User: I have a nanobody (VHH) designed against a DUF3006 domain-containing protein from Bacillota. How does it sit on the target?

Target: MNNYWQTETPVVATSAKNVLRWFPKAGRLQVSLPDWTGGNGKTNPGKTVTLNVEALRESEDVEAARRIFREILESLE

Starting design: EVQLVESGGGVVQPGRSLRLSCAASGFPISVYYMHWVRQAPGKGLEWIGWILSKKLTNYNPSLKSLVTISRDDSTNTLYLQMNSLRAEDTAIYYCARQAYGDGGSYMDYWGKGTLVTVSS

Folding the sequences together gives this model.
Amino acid sequence: MNNYWQTETPVVATSAKNVLRWFPKAGRLQVSLPDWTGGNGKTNPGKTVTLNVEALRESEDVEAARRIFREILESLE
Amino acid sequence: EVQLVESGGGVVQPGRSLRLSCAASGFPISVYYMHWVRQAPGKGLEWIGWILSKKLTNYNPSLKSLVTISRDDSTNTLYLQMNSLRAEDTAIYYCARQAYGDGGSYMDYWGKGTLVTVSS
Repeated sequence: MNNYWQTETPVVATSAKNVLRWFPKAGRLQVSLPDWTGGNGKTNPGKTVTLNVEALRESEDVEAARRIFREILESLE
Repeated sequence: EVQLVESGGGVVQPGRSLRLSCAASGFPISVYYMHWVRQAPGKGLEWIGWILSKKLTNYNPSLKSLVTISRDDSTNTLYLQMNSLRAEDTAIYYCARQAYGDGGSYMDYWGKGTLVTVSS
């Protein structure tokens, strides 16, 4: 059994400051800083938080969550 | 199924240039950090660099002046250009796909590697 991030190809948006990875079947949004390199020749992963969209949908606070995403979407227009 | 296949290795003279290819199937390379990593005989893995977009690349500082990573999204192929090759560049060269999972990040798929030998 493989994990969702291995079996599902995400929809990806990239900026200078963030990488977004949306896994619609799994209901997961990963929000990352870009990967970075220290002085030792090794790459380091960007800090990542994974939003569980199913948990938000089932939350008592779902209307606040809907407002947040609606306002973000309007901001991107 | 995800597959990565490197090619373009062989014997080359010092001072020459070589371009390696990594043909990917089962996923679009355009949405992942794609890496080149090498392993010299008897040594550990040495990270070369990654590419996320045509403008977003990063390299091992010790190799930065000698290498360039590029990709062609239409053929789903990753490239490593190496210049001014030296004997210490003799290694097996791998491409790898980076995954971001719930527990962090790691390389979840690797190619089998292609051997580059720099020899007079």

Advisor: It has no reliably predicted placement, so its contacts cannot be assigned. All structures and binding outcomes here are computed rather than measured. Residues are numbered sequentially along each chain, not by an antibody scheme. Each round is compared with the working design, meaning the best so far.

User: Is D102E+S105N better, worse or the same for binding?

Advisor: Worse, by prediction. In the binder's CDR3 loop, Asp102 becomes a longer acid and Ser105 a larger amide. Neither design has a dependable pose, and the two effects cannot be separated.

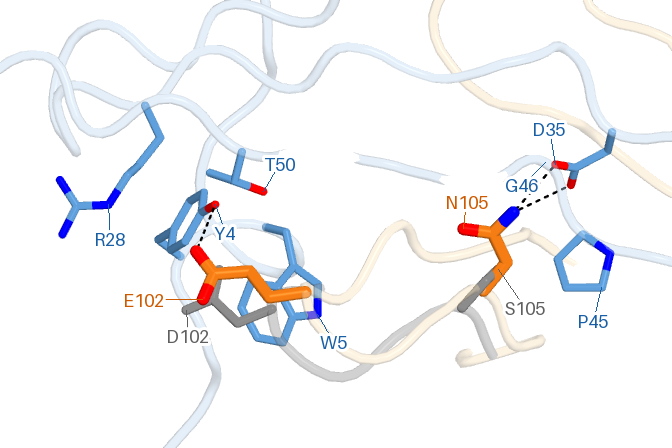
D102E+S105N, with old side chains gray, new ones orange and target residues blue, including Tyr4, Trp5, Arg28 and Pro45. Each close-up shows one of several predicted models, with close polar atoms joined by dashes; the text follows the consensus of the predictions, so the two can differ.

User: How would Y33E change engagement with the target?

Advisor: It is predicted to weaken engagement. An aromatic ring in CDR1 gives way to a flexible, negatively charged side chain. Either the lost ring or the added charge could matter, but there are no trustworthy contacts to decide.

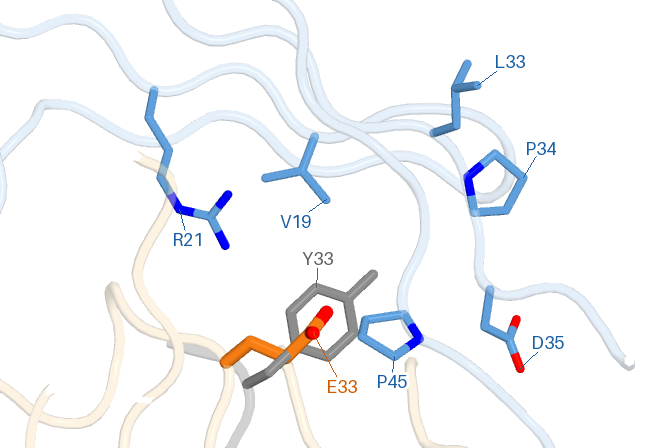
Y33E, with target residues including Arg21, Pro34 and Asp35.

User: Should L52H+Y106L bind worse than the working design?

Advisor: Yes, it is expected to. Leu52 in CDR2 becomes more polar, while Tyr106 in CDR3 loses its ring and hydroxyl. The placement stays uncertain, and neither replacement can be blamed individually.

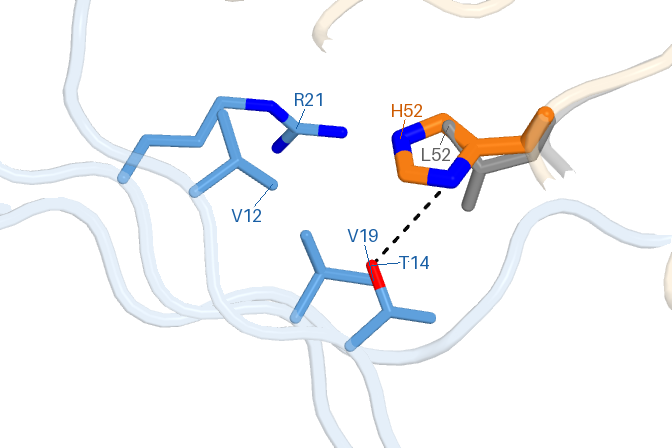
L52H, with target Val12, Thr14, Val19 and Arg21.

User: Is Y32N better, worse or the same?

Advisor: Worse, as modelled. A small amide replaces an aromatic side chain in CDR1. With no settled pose before or after, contacts offer no explanation.

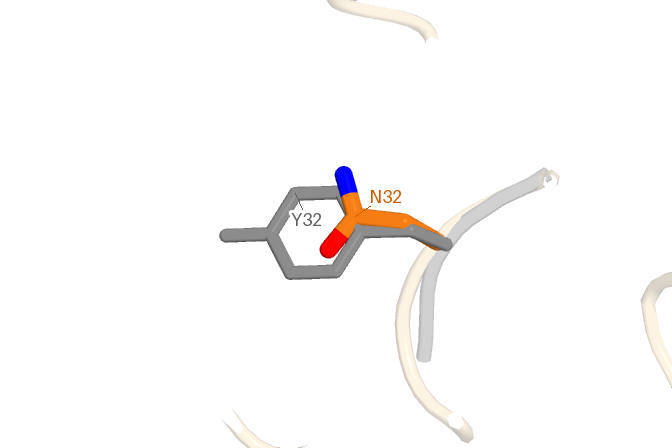
Y32N, with the old binder laid onto the new pose and no target residue close enough to draw.

User: How would Y106L alone change engagement?

Advisor: It weakens the computed engagement. Leucine keeps this CDR3 position hydrophobic, so tyrosine's ring or hydroxyl may supply something more, although neither pose is reliable enough to show what.

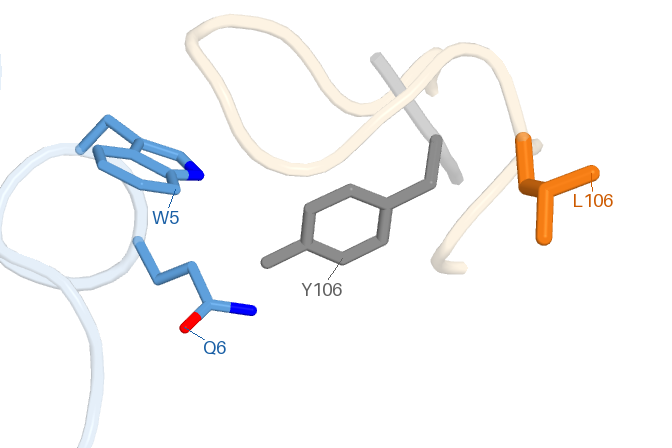
Y106L, with target Trp5 and Gln6.

User: Should V31W bind worse?

Advisor: Yes, it is predicted to. A compact CDR1 valine becomes a bulky tryptophan, and the added hydrophobic surface brings no definite placement.

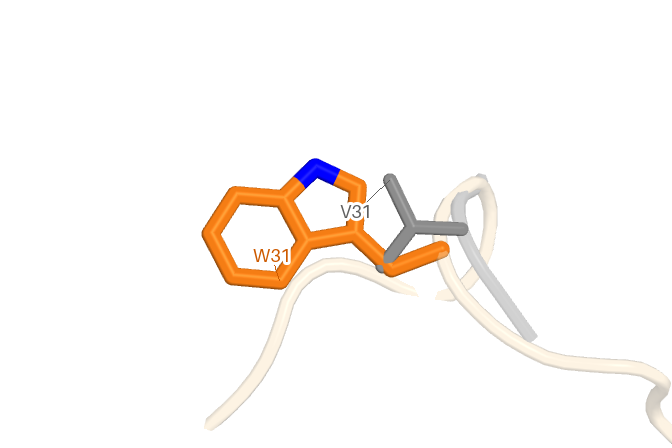
V31W, with the old binder laid onto the new pose and no target residue near enough to draw.

User: Is Y33F+D102E better, worse or the same?

Advisor: Worse, according to the prediction. Tyr33 in CDR1 loses its hydroxyl, and Asp102 in CDR3 grows by one carbon. The pose remains unresolved, so the loss cannot be traced to either. The starting sequence is still the working design.

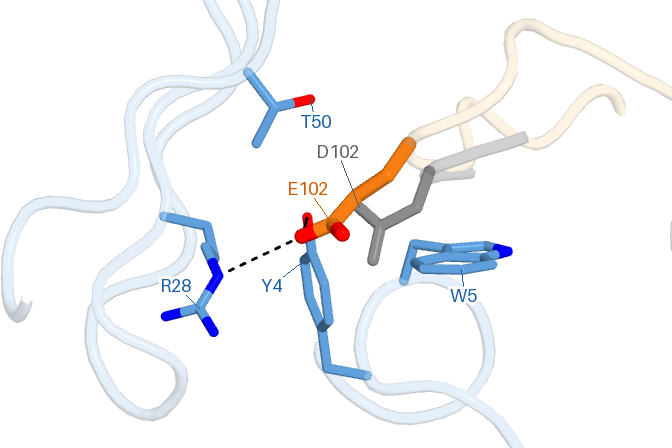
D102E, with target Tyr4, Trp5, Arg28 and Thr50.

User: How would S53T change engagement?

Advisor: It strengthens the predicted engagement and is carried forward. Threonine keeps the hydroxyl at this CDR2 position and adds a methyl group. The binder now has a credible pose, yet its Thr53 makes no consistent target contact there. The branched side chain might steady the loop, but that is an inference.

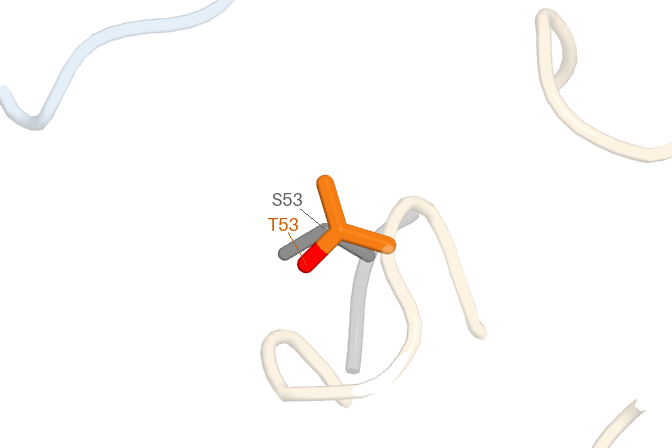
S53T, with no target residue close enough to draw.

User: Should G101L+D108Q bind worse than this working design?

Advisor: Yes, it is expected to bind far worse. Both positions are in CDR3, where Gly101 grazes target Trp5 and Gln30, and Asp108 lightly touches target Gln6. With a bulky leucine and a neutral glutamine, the binder loses its reliable placement. Crowding or the missing charge could be responsible, and this round cannot tell them apart.

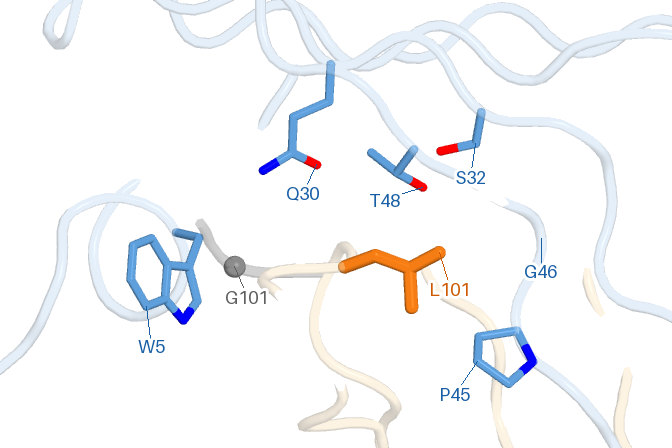
G101L, with the variant laid onto the earlier design's pose and target residues including Trp5, Gln30 and Pro45.

User: Is N58D better, worse or the same?

Advisor: Worse, as computed. Asn58 in CDR2 forms a hydrogen bond with target Thr37. Aspartate is similar in size but charged, and this variant's pose is too uncertain to show whether the bond survives.

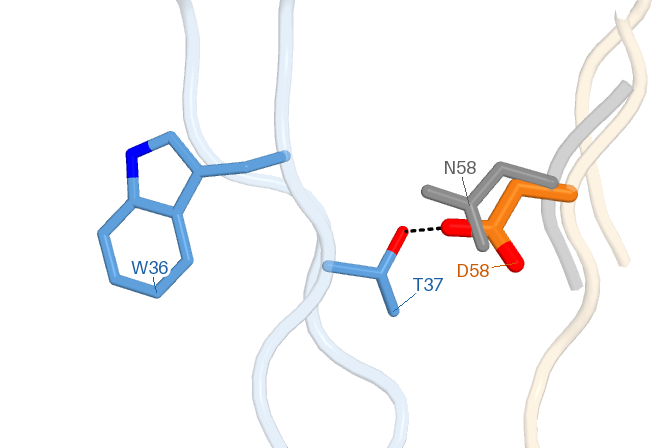
N58D, with target Trp36 and Thr37.

User: How would R97T change engagement?

Advisor: It greatly weakens the modelled engagement. Arg97, at the base of CDR3, only brushes target Trp5 and Gln6, yet the shorter, uncharged threonine leaves no dependable pose. Such light contacts hardly explain the loss, so arginine may also support the loop's shape.

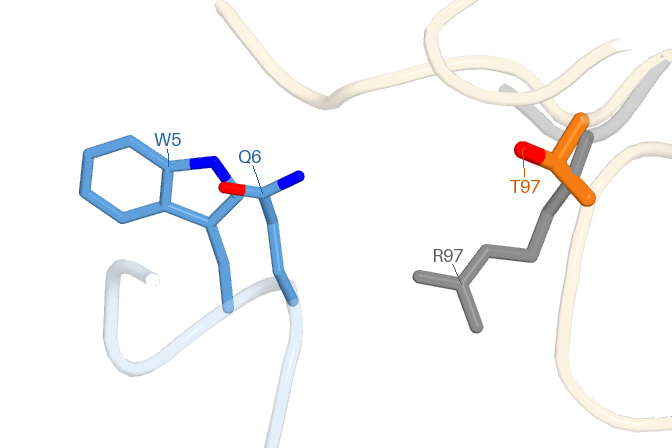
R97T, with the variant laid onto the earlier design's pose beside target Trp5 and Gln6.

User: Should N58D+A99V bind worse?

Advisor: No, it is predicted to bind far better, and both replacements join S53T in the working design. In CDR2, Asp58 keeps the hydrogen bond that asparagine makes to target Thr37. In CDR3, Ala99 scarcely reaches target Trp5, whereas Val99 packs against it.

Elsewhere, binder Asp108 gains a hydrogen bond and packing with target Gln6. Binder Tyr100 loses its packing against target Pro45 and Thr48, and binder Asp102 loses a hydrogen bond to target Tyr4.

Since N58D alone fares worse on the same background, the gain points to A99V, perhaps because two extra methyl groups cover more of the tryptophan ring. Whether Asp58 helps once valine is present is unknown.

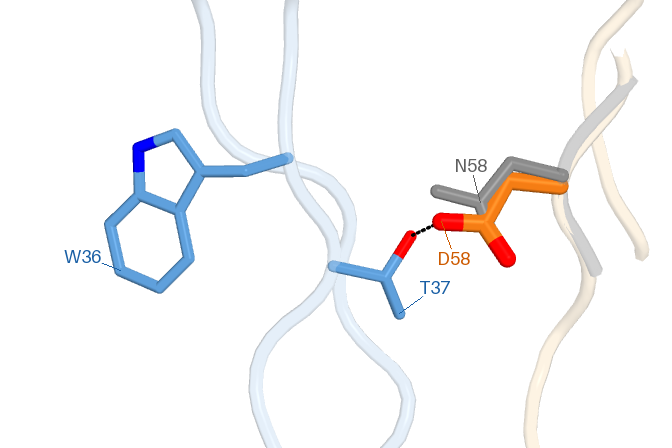
N58D, with target Trp36 and Thr37.

User: Is G101V better, worse or the same?

Advisor: Far worse, by prediction. Valine at this CDR3 position rests against target Trp5, which glycine only grazes. However, binder Asp102 loses its own packing there and forms hydrogen bonds to the backbone and side chain of target Thr50. Binder Asp108 also loses its hydrogen bond to target Gln6. The added bulk seems to buy one contact by disturbing the rest of the loop.

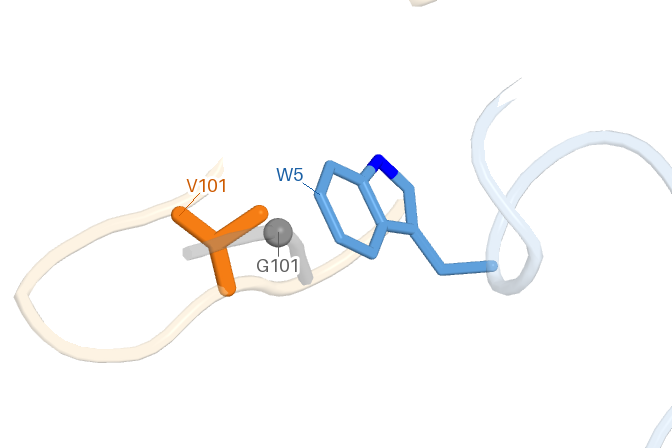
G101V, with target Trp5.

User: How would G101I+Y106W change engagement?

Advisor: It is expected to weaken engagement sharply. In the working design's CDR3, Gly101 lightly touches target Trp5, and Tyr106 forms a hydrogen bond to it. Enlarging both leaves no trustworthy placement. That fits a need for glycine at 101, but the loss of tyrosine's hydroxyl could contribute too.

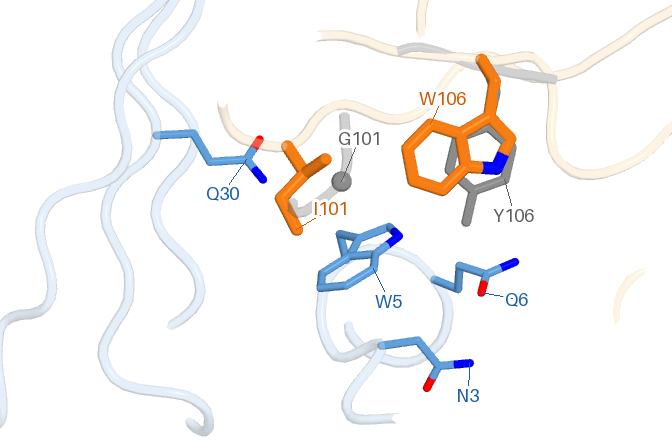
G101I+Y106W, with target Asn3, Trp5, Gln6 and Gln30.

User: Should V99Y bind worse?

Advisor: Yes, far worse in the prediction. Val99 in CDR3 sits against target Trp5, and with tyrosine the binder has no settled pose. Taken with the alanine comparison, this suggests a size preference: alanine offers too little surface, while tyrosine needs too much room.

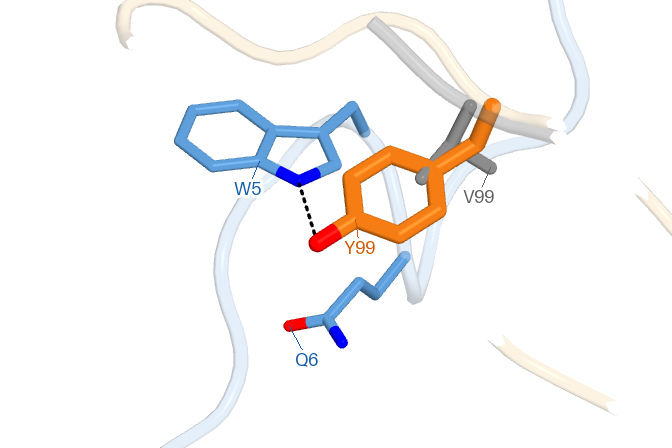
V99Y, with target Trp5 and Gln6.

User: Is G103D better, worse or the same?

Advisor: Better, as modelled, and it enters the working design. Neither glycine nor aspartate makes a lasting target contact at this CDR3 position, but binder Tyr100 regains its packing against target Pro45 and Thr48. The benefit therefore looks indirect. Aspartate allows fewer backbone shapes than glycine and may favor one that seats the tyrosine well.

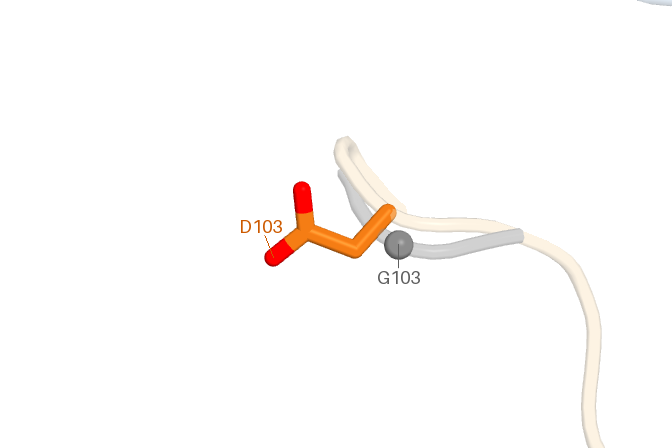
G103D, with no target residue near enough to draw.

User: How would D102E alone change engagement?

Advisor: It weakens the computed engagement. Both acids lie against target Trp5 from this CDR3 position, so the contacts do not explain the difference. With the charge unchanged, glutamate's extra length or flexibility may be the cost.

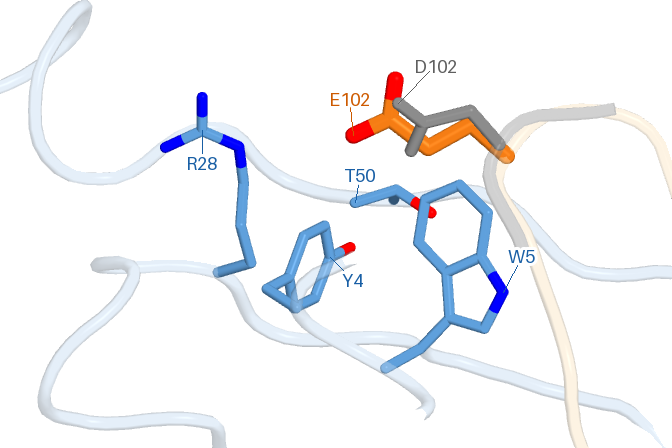
D102E, with target Tyr4, Trp5, Arg28 and Thr50.

User: Should T57I+Q98E bind worse?

Advisor: Yes, it is predicted to bind far worse. Thr57 in CDR2 has no consistent target contact, while Gln98 in CDR3 forms a hydrogen bond with target Asp35. The variant cannot be placed reliably. Glutamate lacks glutamine's donor group and could repel the target's aspartate, although an effect of the isoleucine cannot be excluded.

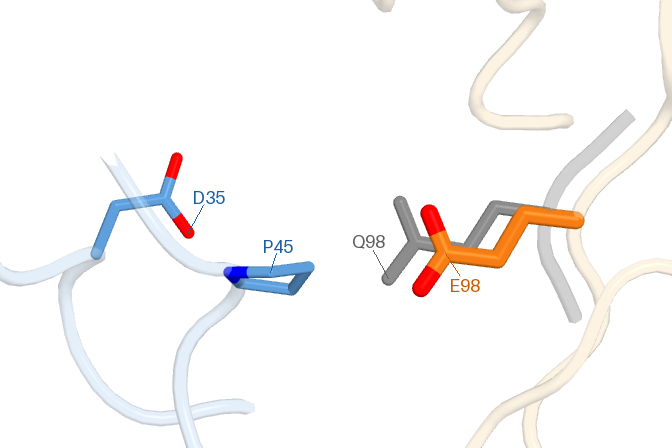
Q98E, with target Asp35 and Pro45.

User: Which design is best overall?

Advisor: The one carrying S53T+N58D+A99V+G103D. It is predicted to bind far better than the start, with moderate confidence in its modelled interface.

Final design: EVQLVESGGGVVQPGRSLRLSCAASGFPISVYYMHWVRQAPGKGLEWIGWILTKKLTDYNPSLKSLVTISRDDSTNTLYLQMNSLRAEDTAIYYCARQVYGDDGSYMDYWGKGTLVTVSS

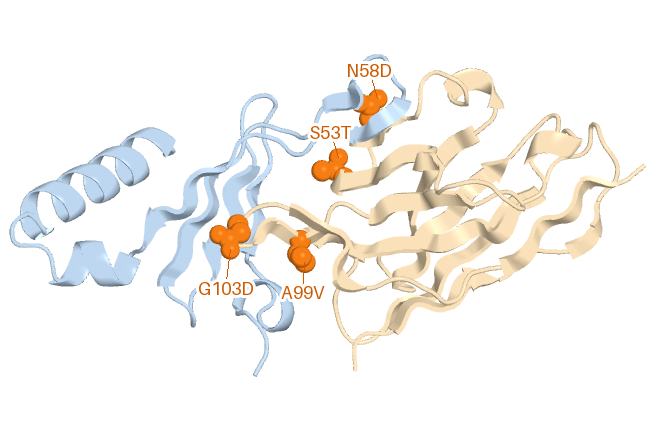
The whole final complex, with the target pale blue, the binder pale orange and side chains that differ from the start as orange spheres.

User: What does this target want from a binder?

Advisor: The predictions favor a CDR3 fitted closely around target Trp5 and Gln6. The binder's compact, hydrophobic Val99 and short, acidic Asp102 pack against the tryptophan, and its Tyr106 adds a hydrogen bond. Binder Arg97 bonds to the backbone of target Gln6, and binder Asp108 to its side chain.

They also favor uncharged hydrogen bond donors and aromatic rings around target Asp35. Binder Gln98 and Tyr100 bond to it, binder Tyr33 bonds to its backbone, and binder Trp50 lies against it. Tyr100 also packs against target Arg21, Pro45 and Thr48.

Further along, binder Asp58 bonds to target Thr37, while framework Trp47, Asn60 and Pro61 gather around target Gly41. Binder Val31 and Thr53, both small and branched, rest against target Val12 and Thr14 respectively in the final model. Binder Asp103 appears to help without a steady contact of its own.

On the binder, the predictions favor keeping Gly101 and the tyrosines at 32, 33 and 106. They disfavor large rings at 31 and 99, threonine at 97, a longer acid at 102 and, less certainly, a negative charge at 98 facing the target's Asp35.